Designing a minibinder against a leucine-rich repeat protein

How should a small helical protein cover a surface where aromatic rings lie among charged and hydrogen-bonding groups? Each contact displaces water, and whether that exchange pays depends on the side chain that moves in. This is the problem posed by a site, made mostly of loops, on a leucine-rich repeat domain-containing protein from Acholeplasmataceae.

The target sequence, which may be a single domain of that protein: MGLKYKATKDGITITGYDGKIIDLVIPDAIDGIPVVAIDDHAFKYCYSLKSIKFPNSITKIGNYAFFFCLDLEEIKLPMNLKSVGDYAFMNVSKVEYIVIPKSVEDVGVYSFAFHSIYGIMKKIFLERKRVPKGWKSWHFDNVFVYLKDRWEYDENGIPVVKWMNEEEAYSFLEENKRL

The starting binder: GKRKVSKKERGKFIMALMNKLVSSGLSKEDAIEILEEHDDELDKVESYEELVALVKRLVEEYKNR

This is the structural model for those sequences.
């Protein structure tokens, strides 16, 4: 396995991958030690990465961790994730939406920022009914943001907007810009 | 003393560099290669004035390619 990692007091931190990787399943544990974090820069500029599956033991995704992962098509953030670092998912350009679990407390600068040259605006679905204190508009650049009461999972687990069109969703983003 | 670049400003300049390279006629793919090629240089500059100068230099260097 080309997966790179280090052991810490808190568990295993993934630091990267040696060689080309397209579809990655990060294990729950390595040598019986839980995988708890993705390190800073771990998959920075990993152009070949199309899919990744996170174990629910991960609580932290580091700065630049998936910076410019241009082929990444889907992201399901782990349900116990606490923090996302600066620039962590900046320009994951093929991803159409990201659901942010209610467990997430800290989001870094430009973590979910997408340049307009990559096409249509992305959708961010919050599992919270309110934007957490301290979250600012520059964390979520060039996206539509939906609070939990404005969307639901369909029967296949895909988030879908309810009761509103895109114009109404955009107005919620503007209301939350200056927190 | 030189004005220190903030994290917000660094993100903004990364976006602006991409925008300027593509608007100068480069493909998205070529602009991304330039960004990666100069990543260490961009990351190490801590002065706002030096980052502005670096972005201008990169745009000028590559705009006719």

All structures and binding effects described here are computed, not measured. Each variant makes replacements in the working design, the best binder so far, and is compared with it.

1. Does D39->K make the binder stick better to the target? No, predicted binding gets worse. In the binder's second helix, D39 forms a salt bridge with target K44 and both hydrogen-bonds to and rests against target Y45. The variant cannot be placed reliably, so its contacts are unknown, but repulsion between the two lysines is a likely cause. D39 stays.

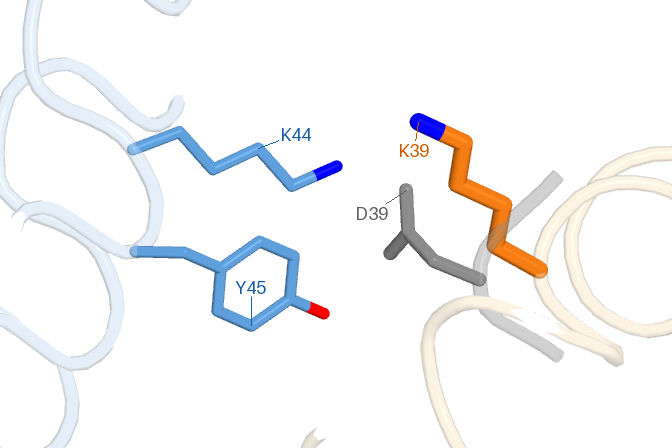
D39->K beside target K44 and Y45, with the old side chain in gray, the new one in orange and target residues in blue. Dashes in these pictures mark polar contacts in a single prediction; only those that persist from model to model count as bonds in the text.

2. With M15->S, is binding tightened or loosened? Greatly tightened, by the look of the prediction. In the first helix, methionine lies against target M90, Y110, A113, F114 and H115. Serine keeps the H115 contact and hydrogen-bonds to target N91, while binder K8 and K12 settle against target Y110. This spot may prefer a polar group, or the smaller residue may let the helix sit better. S15 joins the working design.

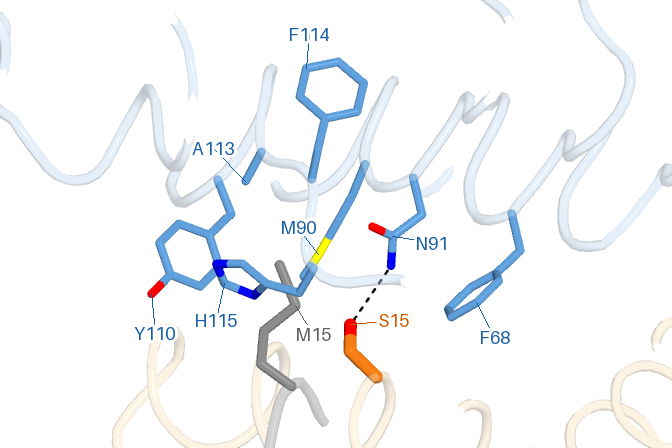
M15->S among target M90, N91, Y110, A113, F114 and H115.

3. How does M18->N/E33->L compare with the working design? It probably underperforms, as modelled. Asparagine keeps methionine's contact with target F68 and adds a hydrogen bond to target Y118. Leucine touches target Y47 but cannot hydrogen-bond to it as glutamate does. That loss, or a polar amide beside the F68 ring, could be responsible. Neither replacement is kept.

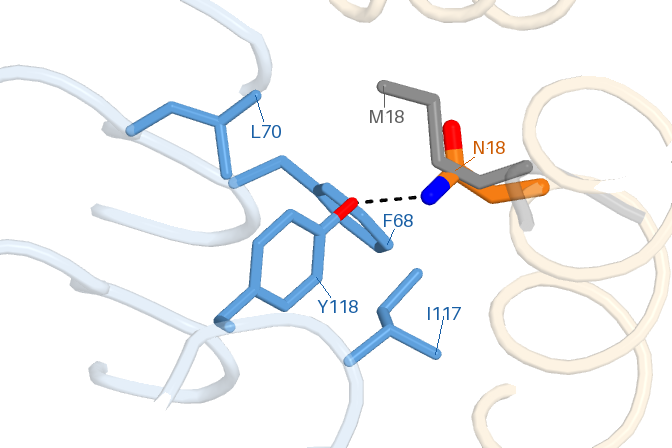
M18->N with target F68, L70, I117 and Y118.

4. What verdict does R10->F/E36->R earn? Unfavourable; computed binding goes down. Binder R10 only grazes target Y64 and Y87, whereas phenylalanine leans on Y64. Arginine at 36 stays against target Y45 and hydrogen-bonds to its backbone. Elsewhere, binder N19 loses its hydrogen bonds to the target backbone at H115 and I117, which may outweigh the local gains. The pair is dropped.

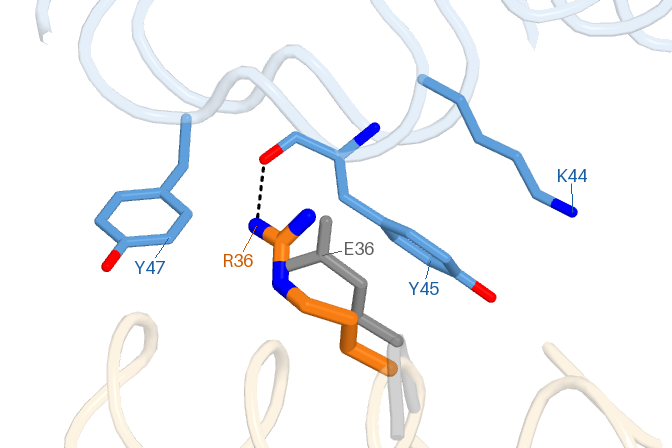
E36->R near target K44, Y45 and Y47.

5. Would you expect K28->E/I32->A to help the binder engage the target? Yes, it is predicted to help. Binder K28 has a salt bridge with target D71 but also sits near the like charge of target K94. Glutamate exchanges that arrangement for hydrogen bonds to target S93 and H115. Alanine gives up isoleucine's contacts with target Y45 and L70, keeps Y47 and F68, and bonds to Y47 through its backbone. The second helix plausibly fits better, though the credit cannot be divided. Both replacements carry forward.

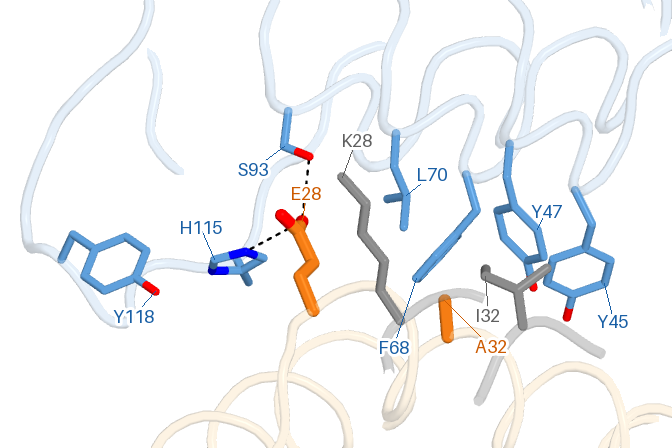
K28->E/I32->A with target Y45, Y47, F68, L70, S93, H115 and Y118.

6. Does I14->M/S15->W improve the binder's hold? No, modelled binding weakens. Binder I14 nestles against target F67, F68 and M90, while methionine only brushes F67 and M90. Tryptophan reaches target M90, H115 and N142, where serine by now makes little contact, but binder N19 loses its hydrogen bonds to target S116. Poorer packing at 14 or excess bulk at 15 could explain the decline. The working design stands.

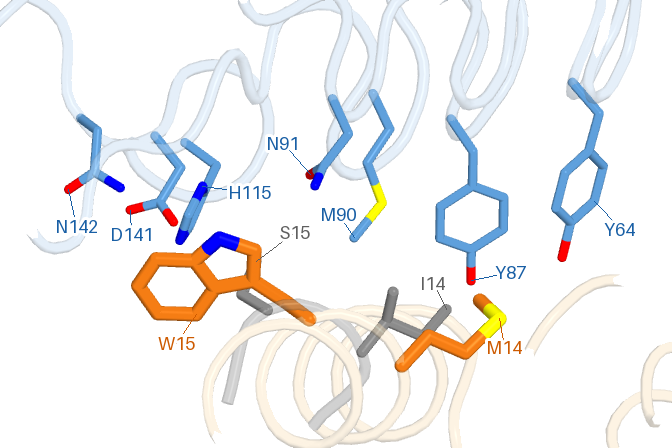
I14->M/S15->W with target Y64, Y87, M90, H115 and N142.

7. Is binding tighter or looser with S6->T/S15->Q? Tighter, according to the prediction. Position 6 lies in a binder loop and makes no lasting target contact with either residue. Glutamine at 15 lies along target M90, Y110 and H115, and hydrogen-bonds to target N91, D141 and the backbone of F114. An amide long enough to reach these partners is the likelier source of the gain, although it is not tested alone. Both replacements are kept.

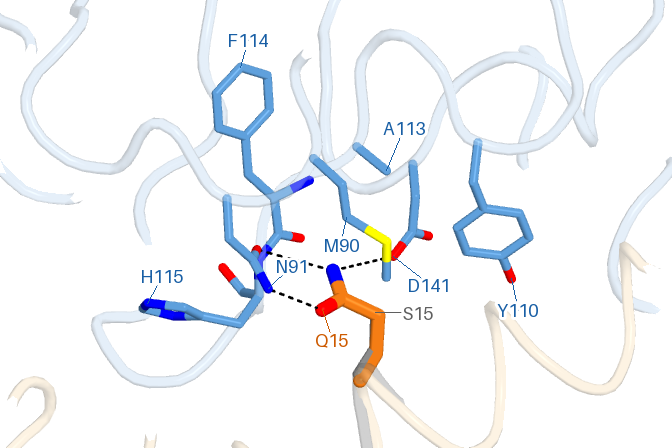
S15->Q among target M90, N91, Y110, F114, H115 and D141.

8. How does V22->H fare against the working design? It probably matches it in predicted binding. Valine and histidine both rest on target I117 from the first helix. Nearby contacts shuffle, with binder M18 taking over from binder N19 against that same isoleucine, to no apparent net benefit. The variant is not adopted.

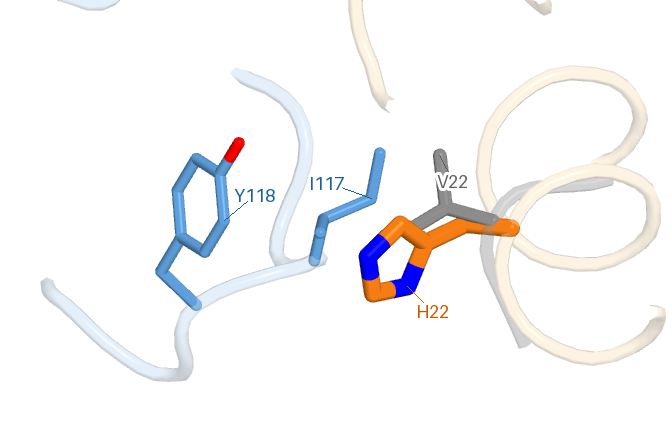
V22->H beside target I117 and Y118.

9. What is the verdict on K12->Q/V22->H/D39->E? Neutral; computed binding is flat. Position 12 skims target Y110 before and after, and position 22 stays on target I117. Glutamate at 39 preserves aspartate's salt bridge to target K44 and hydrogen bond to target Y45. Binder R10 gains contacts with target Y64 and Y87 while binder E36 loses its packing against target Y47, so the shifts may cancel. Nothing carries forward.

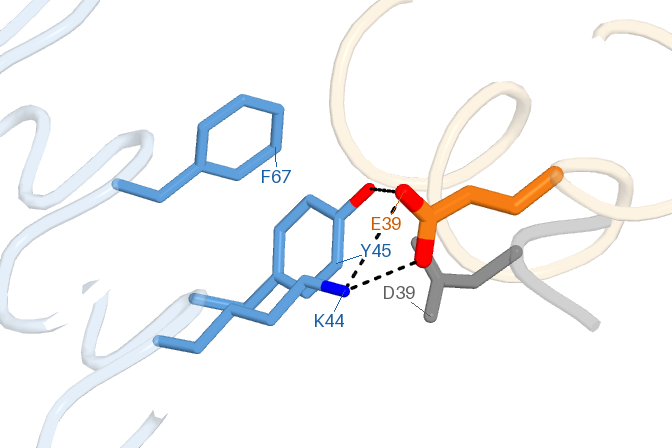
D39->E with target K44, Y45 and F67.

10. Should K7->A/E36->R help engagement? No, it is expected to hinder it. Alanine retains the backbone hydrogen bond from binder position 7 to target Y87, but loses lysine's salt bridge with target D86 and its contact with target V109. Arginine at 36 stays on target Y45 and gives up glutamate's hold on target Y47. Either loss could matter, and both replacements are discarded.

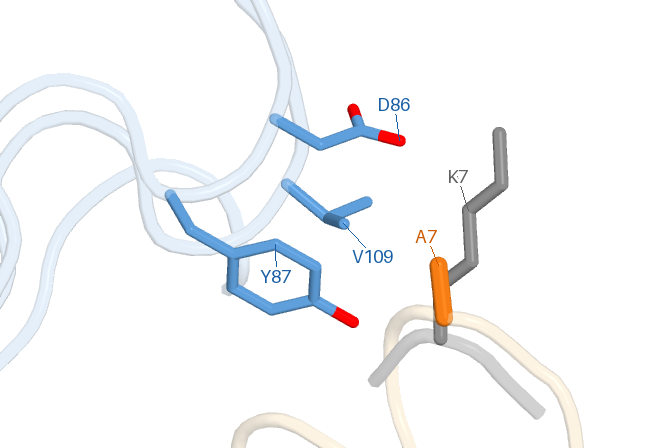
K7->A beside target D86, Y87 and V109.

11. Does K12->Q/A53->K make the binder stick better? No, predicted binding stays roughly where it was. Glutamine at 12, like lysine, makes only glancing contact with target Y110, and position 53 in the third helix has no persistent target partner either way. Such peripheral positions seem to have little influence here. The working design is unchanged.

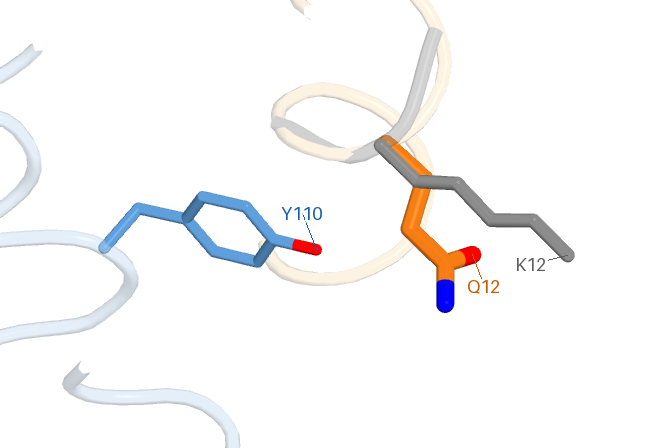
K12->Q near target Y110.

12. With K8->E/A32->S, does binding tighten or loosen? Seemingly neither, as computed. Position 8 trades contact with target W138 for target V109. Serine at 32 keeps alanine's contacts with target Y47 and F68 and adds a side-chain hydrogen bond to Y47. That bond may only repay the cost of taking the hydroxyl out of water. Neither replacement is retained.

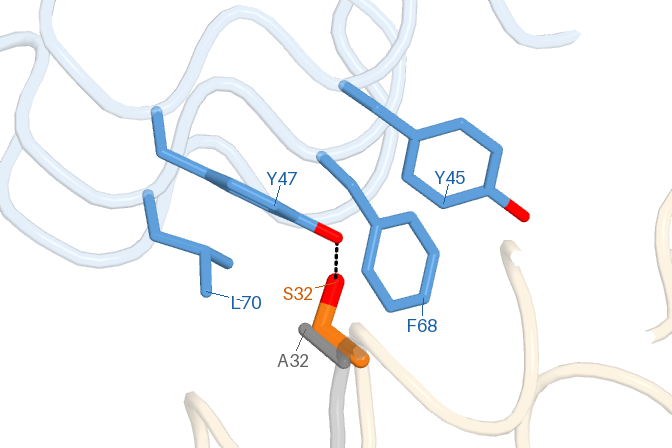
A32->S among target Y45, Y47, F68 and L70.

13. How does I14->K compare with the working design? It is predicted to underperform by a wide margin. Isoleucine's packing against target F67, F68 and M90 disappears, and lysine hydrogen-bonds to target Y64 instead. A charged group is costly to bury, and the new bond appears a poor exchange for covering this hydrophobic patch. I14 stays.

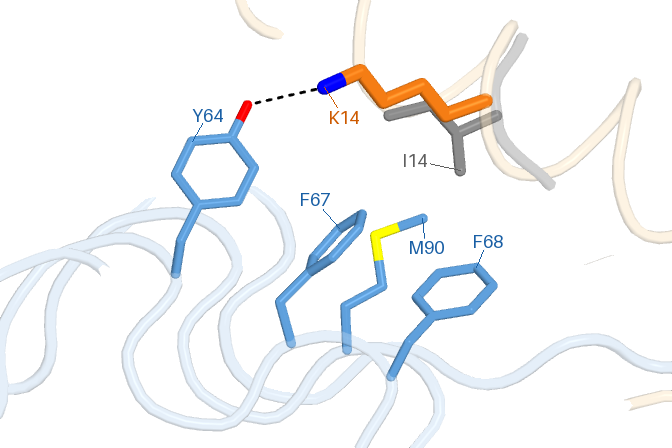
I14->K with target Y64, F67, F68 and M90.

14. What verdict would you give D39->T? Unfavourable; modelled binding falls. Threonine still hydrogen-bonds to target K44, but it has no charge for a salt bridge and loses aspartate's contacts with target Y45. Together with the lysine variant, this suggests that the position calls for an acid and that polarity alone is insufficient. Threonine is set aside.

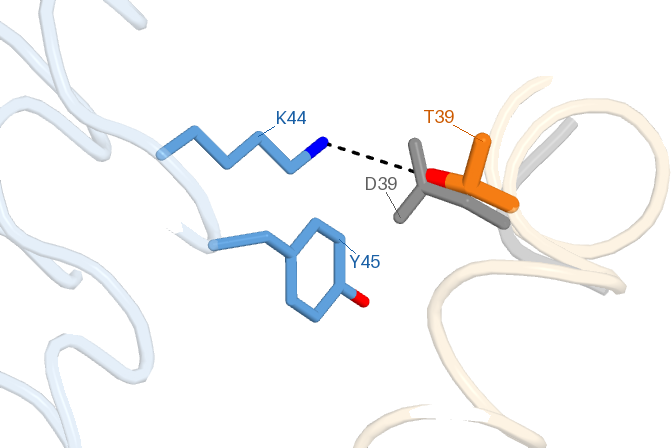
D39->T beside target K44 and Y45.

15. Would you expect K20->L/V22->H/D39->E to aid engagement? Yes, the prediction is that it helps. Histidine keeps valine's contact with target I117, glutamate keeps aspartate's links to target K44 and Y45, and binder R10 engages target Y64 and Y87. All this also happens in the neutral ninth variant, which has K12->Q in place of K20->L. The comparison points toward leucine at 20, yet neither residue there holds a stable contact with the target, so the contacts do not explain the gain. All three replacements enter the working design.

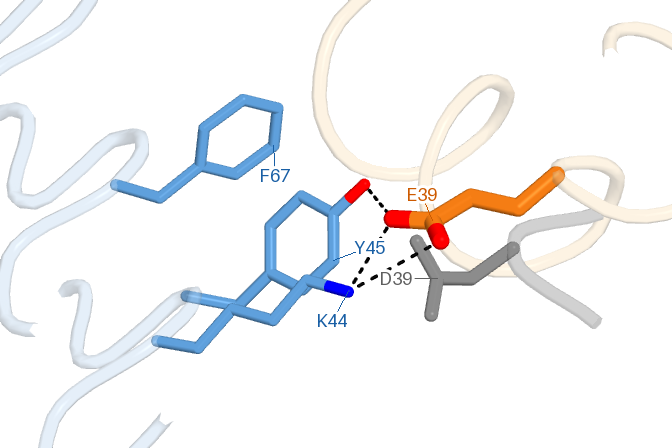
D39->E near target K44, Y45 and F67.

16. Does I14->Q give the binder a better grip? No, it makes predicted binding much worse. Isoleucine covers target F67, F68 and M90, and with glutamine no dependable bound arrangement emerges. Since glutamine is uncharged, lost hydrophobic packing is the simplest explanation that also fits the lysine variant. I14 is retained.

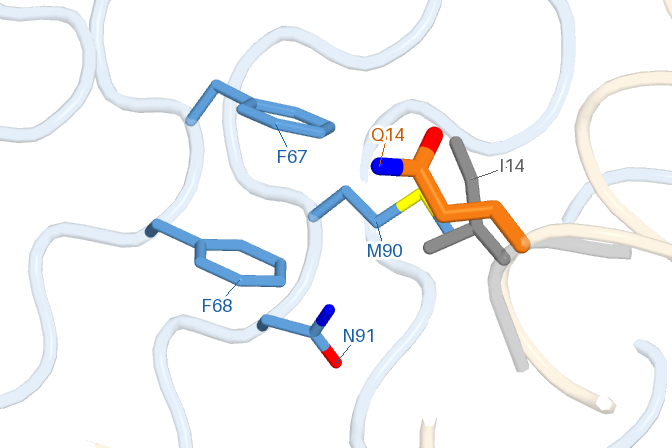
I14->Q with target F67, F68, M90 and N91.

17. With R10->L/L35->F, is binding tightened or loosened? Sharply loosened, by the look of the model. Leucine at 10 still touches target Y87 but loses arginine's hydrogen bond to target Y64. Phenylalanine at 35 meets target Y45, F67 and F68 just as leucine does, while binder E28 loses its hydrogen bond to target Y118. The larger ring may nudge the second helix, but its effect cannot be separated from the loss at 10. Neither replacement is kept.

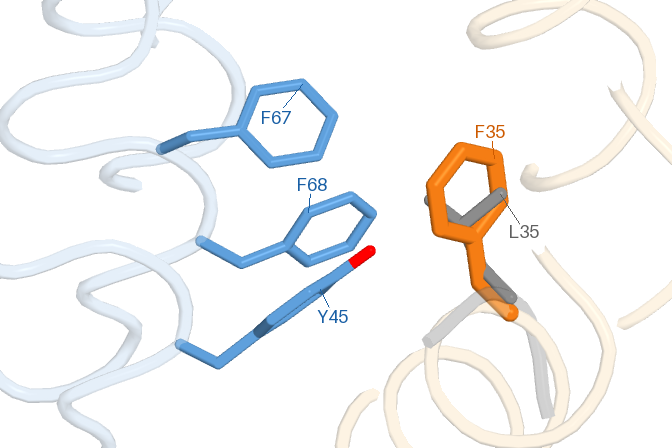
L35->F among target Y45, F67 and F68.

The best design overall is the fifteenth variant. It carries S6->T/M15->Q/K20->L/V22->H/K28->E/I32->A/D39->E relative to the start and is predicted to bind far better, with a confidently modelled interface.

Its sequence: GKRKVTKKERGKFIQALMNLLHSSGLSEEDAAEILEEHEDELDKVESYEELVALVKRLVEEYKNR

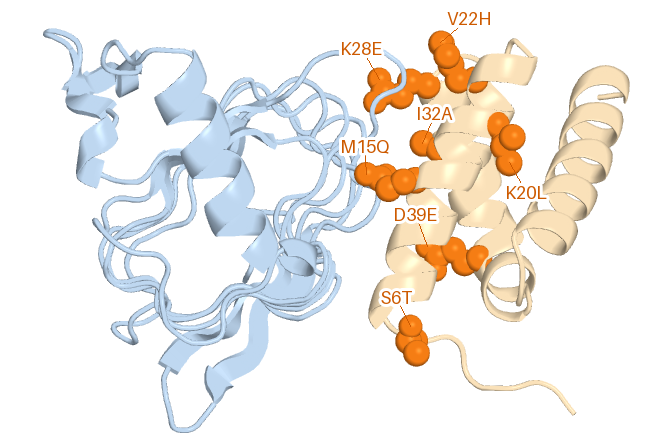
The whole final complex, with the target in pale blue, the binder in pale orange and side chains that differ from the start as orange spheres.

What, then, does this target want from a binder? The predictions favour a hydrophobic centre over target F67, F68 and M90, supplied by binder I14 together with M18 and L35. Isoleucine at 14 has the clearest support, since a charged or polar replacement alone causes a large drop. Next door at 15, they favour a polar side chain, especially a glutamine that reaches target N91, D141 and the F114 backbone.

Around that centre, they favour aspartate or glutamate at binder position 39, facing target K44 and Y45. They also favour glutamate at 28, facing target S93 and H115, combined with a small residue at 32, where alanine and serine both appear to fit. Binder K7 against target D86, binder R10 against target Y64 and binder E36 against target Y47 look worth keeping, though that evidence comes from combined replacements. Binder positions 8, 12, 22 and 53 seem tolerant of the changes tried, and leucine at 20 may help indirectly.

The predictions argue most directly against lysine or glutamine at 14 and against giving up the negative charge at 39. With less certainty, because each comes with another replacement, they also discourage large aromatic rings at 15 or 35 and arginine at 36.